# Side-chain changes in a minibinder against a gp53-like domain

The target is a gp53-like domain-containing protein from Sutterella wadsworthensis.

Target sequence: MTEGGPSAGYQKFANGLMIQWGKNVANSNNAKVVTFTFPVPFAASPIIASMTQCIAGTWGYSFTYEAYLTATGFKYASGGNVNADGSSALYWIAIGAWK

Starting binder sequence: DEPMRYIKRLLKIMIKPVKEVMKKLKKSKEPFGDGFSKKEIKKGLRKQFRLLKKAEKILEKMQ

This is the structural model for those sequences.
């Protein structure tokens, strides 16, 4: 079942797989490490979790710290040009087991 | 199969910026700002790209 409409949600599959995704607004200030919590917990640490930052009108970067990946969330780094405005989109996706 | 089509499009949207930043990083000088070195960013982005490509492969197998 998909919740939150096209830009965010989760989908459980009969084979036990779940995909979660979303879009968040992120501040593109100086480099930082952020803890992200999944809207719906997985049964175990997901096999994929990724957070991508795209700064409107400029560029930014983000990457996942896999060592901090758990059933409930993960940590990611983000940053970019220090002169970038604070308006950016964070897109994320996670794939793992729901049972 | 509407959710799966959307998720595949989302992965495309996520992969493009990673590739663009990796290209820009090749031309850039140190540093990009506080906290992360060029080496750290390059390593992180390579892993990020591999994760997103792995996700694409998983979704292809689910079709």
């Amino acid at each position: 079942m998909t919740e939150g409409g096209p830009s965010a949600g989760y989908q459980k599959f009969a084979n036990g797989l779940m995909i979660q995704w979303g879009k968040n607004v992120a501040n593109s200030n100086n480099a930082k490490v952020v803890t992200f919590t999944f809207p719906v917990p997985f049964a175990a640490s997901p096999i994929i979790a990724s957070m991508t930052q795209c700064i409107a009108g400029t560029w930014g970067y983000s990457f996942t710290y896999e060592a901090y990946l758990t059933a409930t969330g993960f940590k990611y780094a983000s940053g970019g040009n220090v002169n970038a405005d604070g308006s950016s989109a964070l897109y994320w996706i996670a794939i793992g087991a729901w049972k | 199969d509407e959710p799966m089509r959307y998720i595949k499009r989302l992965l495309k949207i996520m992969i493009k910026p990673v590739k663009e930043v990796m290209k820009k990083l090749k031309k850039s000088k140190e540093p990009f700002g506080d906290g992360f070195s060029k080496k750290e960013i390059k390593k992180g982005l390579r892993k990020q790209f591999r994760l997103l490509k792995k996700a694409e492969k998983i979704l292809e197998k689910m079709q």

All structures and binding outcomes here are computational predictions, not measurements.

## Step 1: L52A

Binder L52, in helix 2, grazes target S50, T52 and I93. Alanine is predicted to weaken binding greatly relative to the starting design, which remains the reference. The variant cannot be placed reliably on the target, so its contacts offer no explanation.

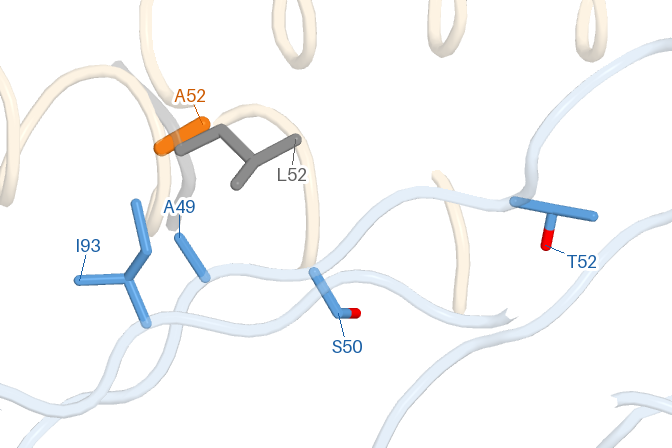
L52A, with the old side chain in gray, the new one in orange and target A49, S50, T52 and I93 in blue. Throughout, dashed lines are the polar contacts of just the one model drawn; the text follows the consensus of the predictions, so the two can differ.

## Step 2: G33K

G33, in the binder loop between the helices, has no stable target contact. With lysine the modelled interface improves, and this variant becomes the reference. K33 also lacks a stable partner, and binder D34 leaves target N30. The benefit may be indirect, since replacing glycine restricts a loop's conformations.

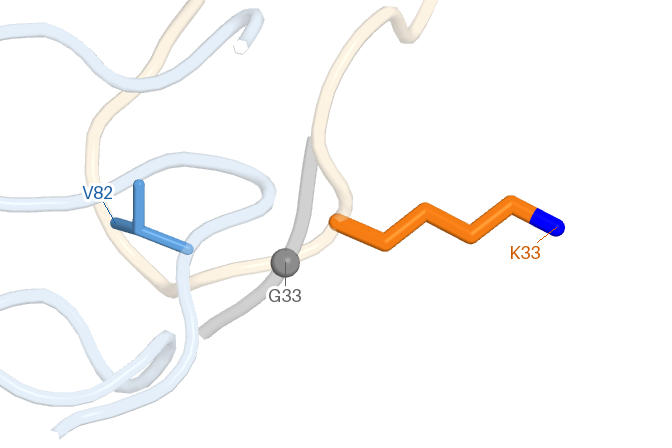
G33K with target V82.

## Step 3: P3N/G44N/L45F

Binder P3 in helix 1 rests on target W21. In helix 2, G44 brushes target F63, and L45 brushes target Y61, S62 and F63. The combination underperforms badly in silico and is discarded. N3 adds hydrogen bonds to target T2 and Q11, N44 meets target F63, and F45 meets target M51 and Y61. Binder D34, however, loses its hydrogen bonds to target Y61 and the G80 backbone, which may outweigh these gains.

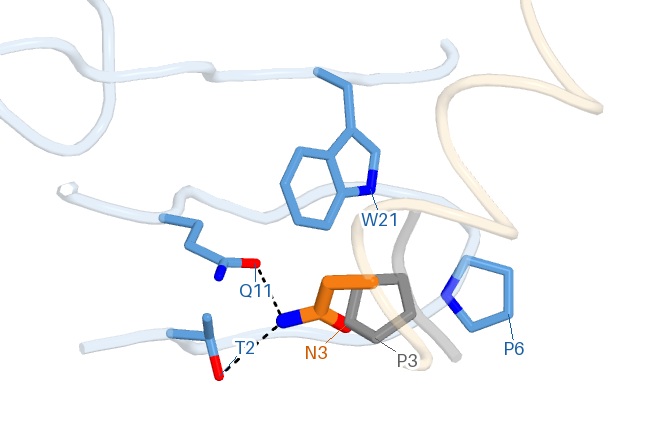
P3N with target T2, P6, Q11 and W21.

## Step 4: L25A

Binder L25, in helix 1, makes no persistent contact with the target. Shortening it is expected to hurt, so leucine stays. A25 makes none either, and binder F36 loses target K32. Leucine may help support the nearby loop.

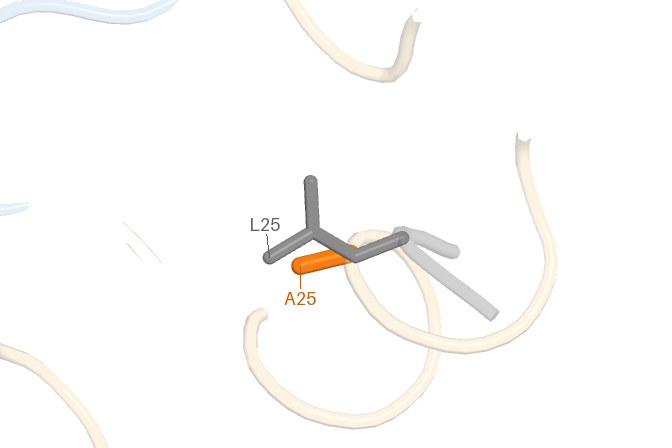
L25A, with no target residue close enough to draw.

## Step 5: I13F/F36Y/K54R

Binder I13 (helix 1) touches target C54, F36 (loop) touches target K32, Y61 and A77, and K54 (helix 2) touches target I48. The modelled interface deteriorates sharply, and the reference stands. F13 now meets target Q53 and Y91, Y36 hydrogen-bonds to target Y65, and R54 shifts to target I47. Binder F32 loses target Y61 and G80, suggesting a displaced loop, though no single change can be blamed.

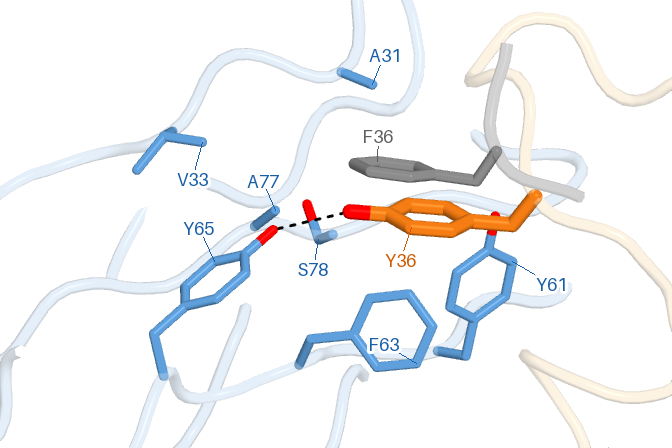
F36Y with target Y61, F63, Y65 and A77.

## Step 6: I41V

Binder I41, in helix 2, lies against target Y61. Valine is predicted to diminish binding substantially and is not kept. It still reaches that ring, and binder L25 gains target W59, so the contacts do not account for the loss. The missing methyl group may leave the packing looser.

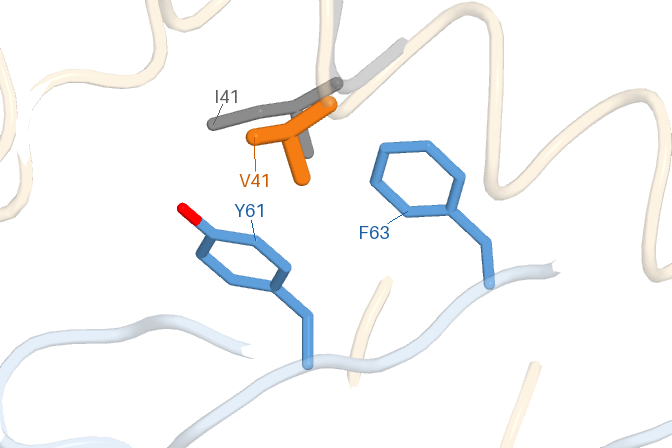
I41V with target Y61 and F63.

## Step 7: F32L

F32 of the binder loop sits against target W59, Y61 and G80. Leucine is expected to hurt considerably, and phenylalanine stays. Of those partners L32 keeps only W59, and binder F36 loses target K32. A broad ring probably spans this aromatic patch better than a branched chain.

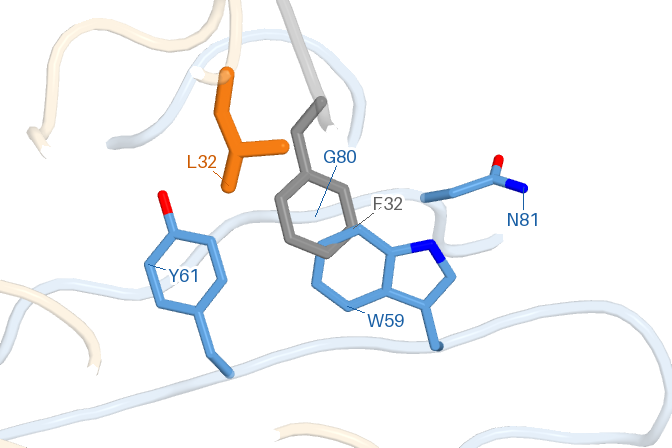
F32L with target W59, Y61, G80 and N81.

## Step 8: F36L

In the same loop, binder F36 contacts target K32, Y61 and A77. The leucine variant underperforms in silico and is set aside. L36 trades target A77 for F63 and keeps the other partners, suggesting that a smaller hydrophobic group only partly replaces the ring.

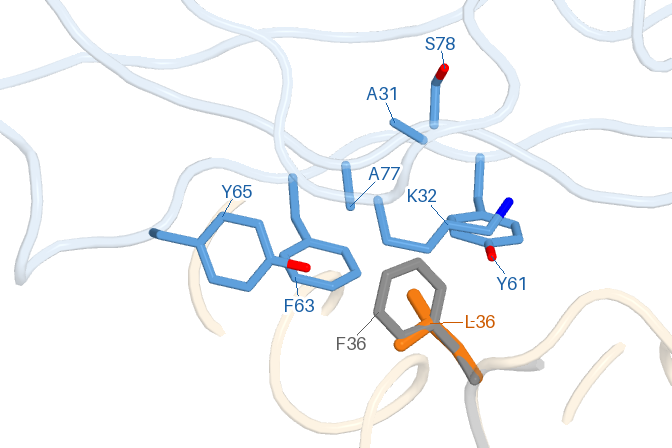
F36L with target K32, Y61, F63 and A77.

## Step 9: F36W

Tryptophan now replaces binder F36 beside target K32, Y61 and A77. It is predicted to weaken binding severely, so F36 remains. W36 touches target F63 and A77 but not K32 or Y61, and binder F32 loses target Y61 and G80. With leucine also disfavored, the site appears to fit the size and shape of phenylalanine.

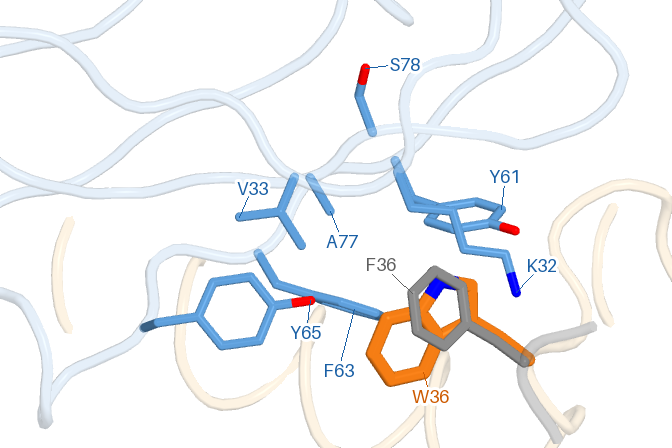
F36W with target K32, Y61, F63 and A77.

## Step 10: Y6S

Binder Y6, in helix 1, nestles against target P6, S7 and W21. With serine the modelled interface deteriorates greatly, and the change is dropped. S6 has no lasting target contact, and the distant binder loop loses target G80 and K32. Serine is probably too small to cover the proline and tryptophan rings.

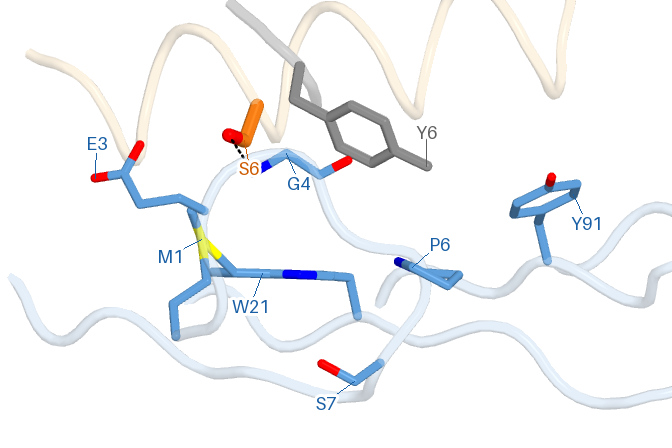
Y6S with target P6, S7 and W21.

## Step 11: M4F/I7V/G44V

In binder helix 1, M4 touches target F13 and I7 touches target I19 and W21, while G44 in helix 2 skims target F63. The variant underperforms by a wide margin in silico and is rejected. F4 adds target I19, V7 adds target I93, and V44 presses on target F63. Meanwhile binder F32 loses target Y61 and G80, and F36 loses target K32, so the added helix packing may come at the loop's expense.

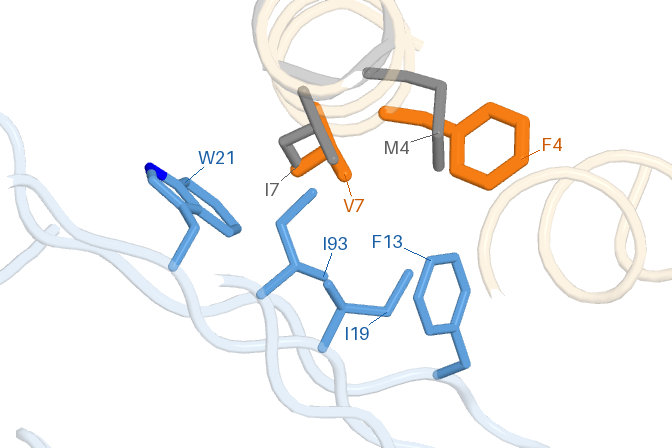
M4F/I7V with target F13, I19, W21 and I93.

## Step 12: P17L/V21Y/L45F

In binder helix 1, P17 grazes target Q53 and C54, and V21 contacts target W59 and Y61. Binder L45 in helix 2 lightly meets target Y61, S62 and F63. Together the changes are predicted to strengthen binding, and they join G33K in the new reference.

L17 lies against target M51 and Q53. Y21 contacts target M51, W59 and G60 and hydrogen-bonds to the target C54 backbone, while F45 reaches target M51, W59, Y61 and F63. The larger side chains plausibly form a shared hydrophobic cluster around target M51, and removing proline may steady helix 1. This may offset the loop's lost contacts with target G80. No change earns the credit alone, and L45F also belongs to the unfavorable set in step 3.

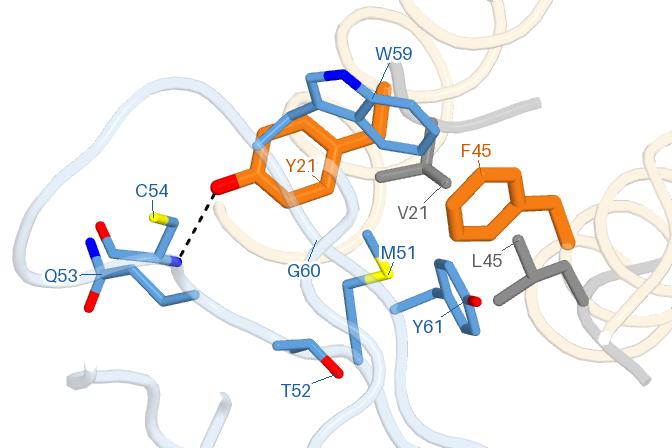
V21Y/L45F with target M51, C54, W59, G60 and Y61.

## Step 13: E30K/F36Y/G44N

In the binder loop, E30 has no stable partner and F36 now rests on target Y61, while G44 in helix 2 brushes target F63. The set is expected to hurt greatly and is not adopted. K30 remains unengaged, Y36 hydrogen-bonds to target Y65, and N44 hydrogen-bonds to the target S62 backbone. Burying these polar groups may cost more than their bonds return, although the effects cannot be separated.

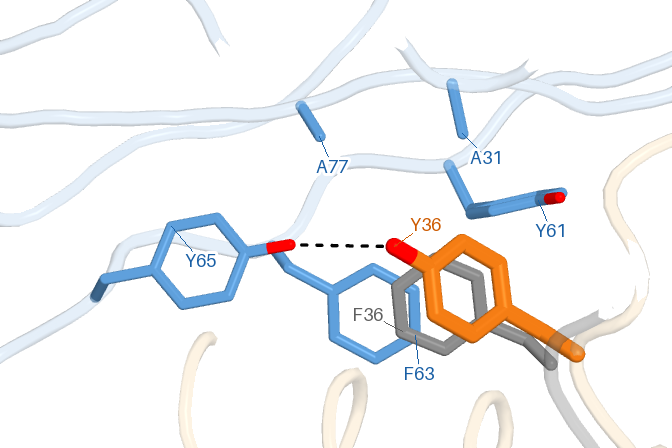
F36Y with target A31, Y61, F63 and Y65.

## Step 14: F36M/F45L/Q48L

Binder F36 touches target Y61, and F45 touches target M51, W59, Y61 and F63. Binder Q48, in helix 2, hydrogen-bonds to the target's S50 side chain and its S50 and S62 backbone. The changes are predicted to diminish binding sharply, and the reference holds. M36 meets only target Y65, and L45 only target F63. L48 lies on target A49, S50 and M51, but its side chain cannot hydrogen-bond. Lost aromatic packing and lost polar anchoring could both contribute.

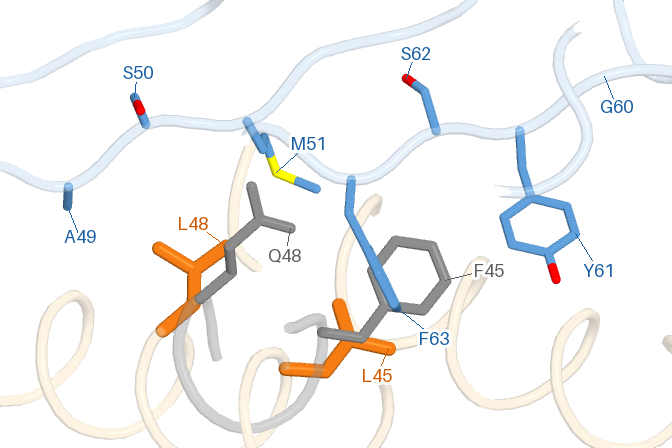
F45L/Q48L with target S50, M51, S62 and F63.

## Step 15: F32V/K33S/L59K

In the binder loop, F32 contacts target W59 and V82, and K33 skims target N81 and A84. Binder L59, in helix 2, rests on target I19 and I95. The variant underperforms heavily in silico and is discarded. No dependable bound arrangement emerges, so any reason is tentative, but the set removes a ring and puts a charge opposite hydrophobic residues.

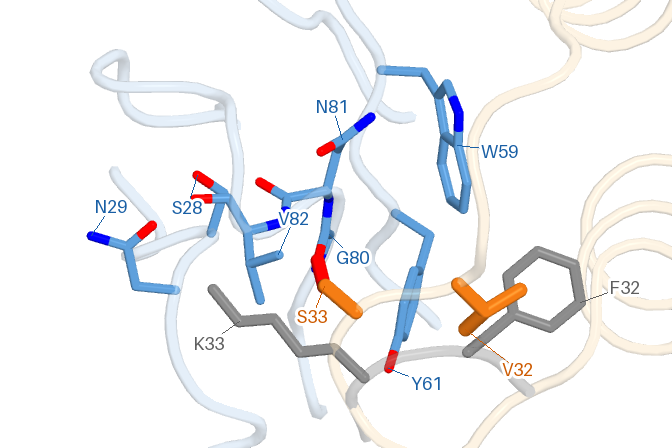
F32V/K33S with target W59, N81 and V82.

## Step 16: I41V

The change from step 6 recurs in the current reference, where binder I41 touches target Y61 and F63. It is again predicted to weaken binding, though less severely, and isoleucine stays. V41 keeps both partners, so the likely cause is again a looser fit that the contacts do not reveal.

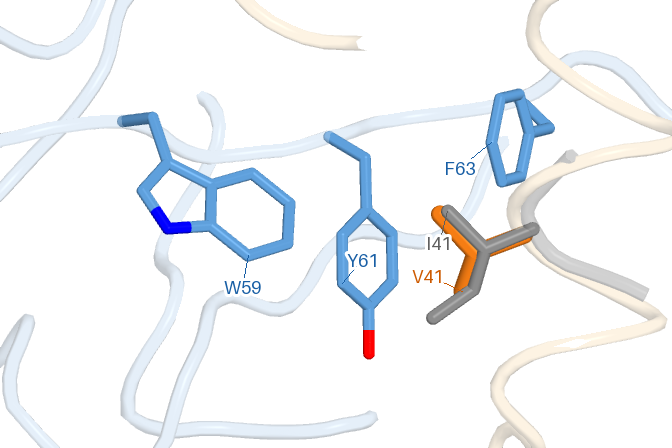
I41V with target W59, Y61 and F63.

## Step 17: K24I/I41K/F45I

Binder K24, in helix 1, lies along target W59. Binder I41 and F45 share target Y61 and F63, with F45 also reaching target M51 and W59. The modelled interface deteriorates steeply, and the reference is retained. I24 keeps target W59, K41 keeps only target Y61, and I45 has no stable contact. Binder Y21 also loses its hydrogen bond to target C54, suggesting that the central cluster loosens.

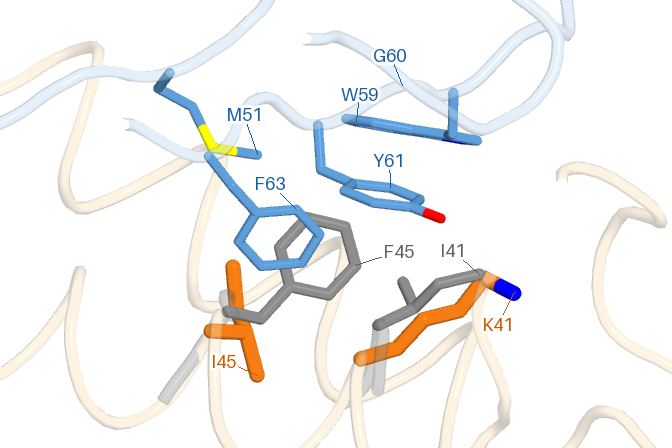
I41K/F45I with target M51, W59, Y61 and F63.

## Final design

The best design is the reference from step 12, carrying P17L/V21Y/G33K/L45F. It far outperforms the starting design in silico, and its interface is predicted with confidence.

Final binder sequence: DEPMRYIKRLLKIMIKLVKEYMKKLKKSKEPFKDGFSKKEIKKGFRKQFRLLKKAEKILEKMQ

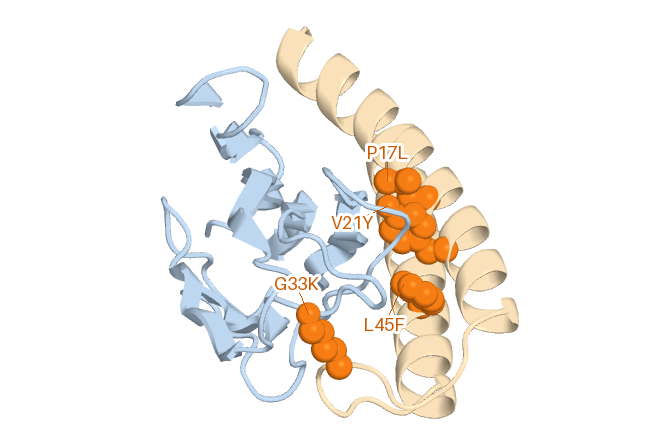
The final complex, with the target in pale blue, the binder in pale orange and the P17L/V21Y/G33K/L45F side chains as orange spheres.

## What the predictions favor

The predictions favor a largely hydrophobic binder face. At its center, bulky L17, Y21 and F45, supported as a group, surround target M51 and reach the loop bearing target W59, Y61 and F63. Single changes support an aromatic Y6 against target P6 and W21, phenylalanine at binder positions 32 and 36, and isoleucine over valine at 41. They also favor leucine over alanine at 25 and lysine over glycine at 33, possibly through the binder's own shape.

Binder M4, I7, L59 and M62 cover the hydrophobic strands around target I19, while Q48 supplies hydrogen bonds to target S50 and S62, although their individual contributions are untested.

The predictions argue against shrinking binder Y6, F32, I41 or L52, and against leucine or tryptophan at 36. Sets that add a side chain at G44, make F45 aliphatic again, or put lysine at 41 or 59 also fare poorly. Extra hydrogen bonds do not by themselves ensure better predicted binding, and close hydrophobic fit appears to be the better guide.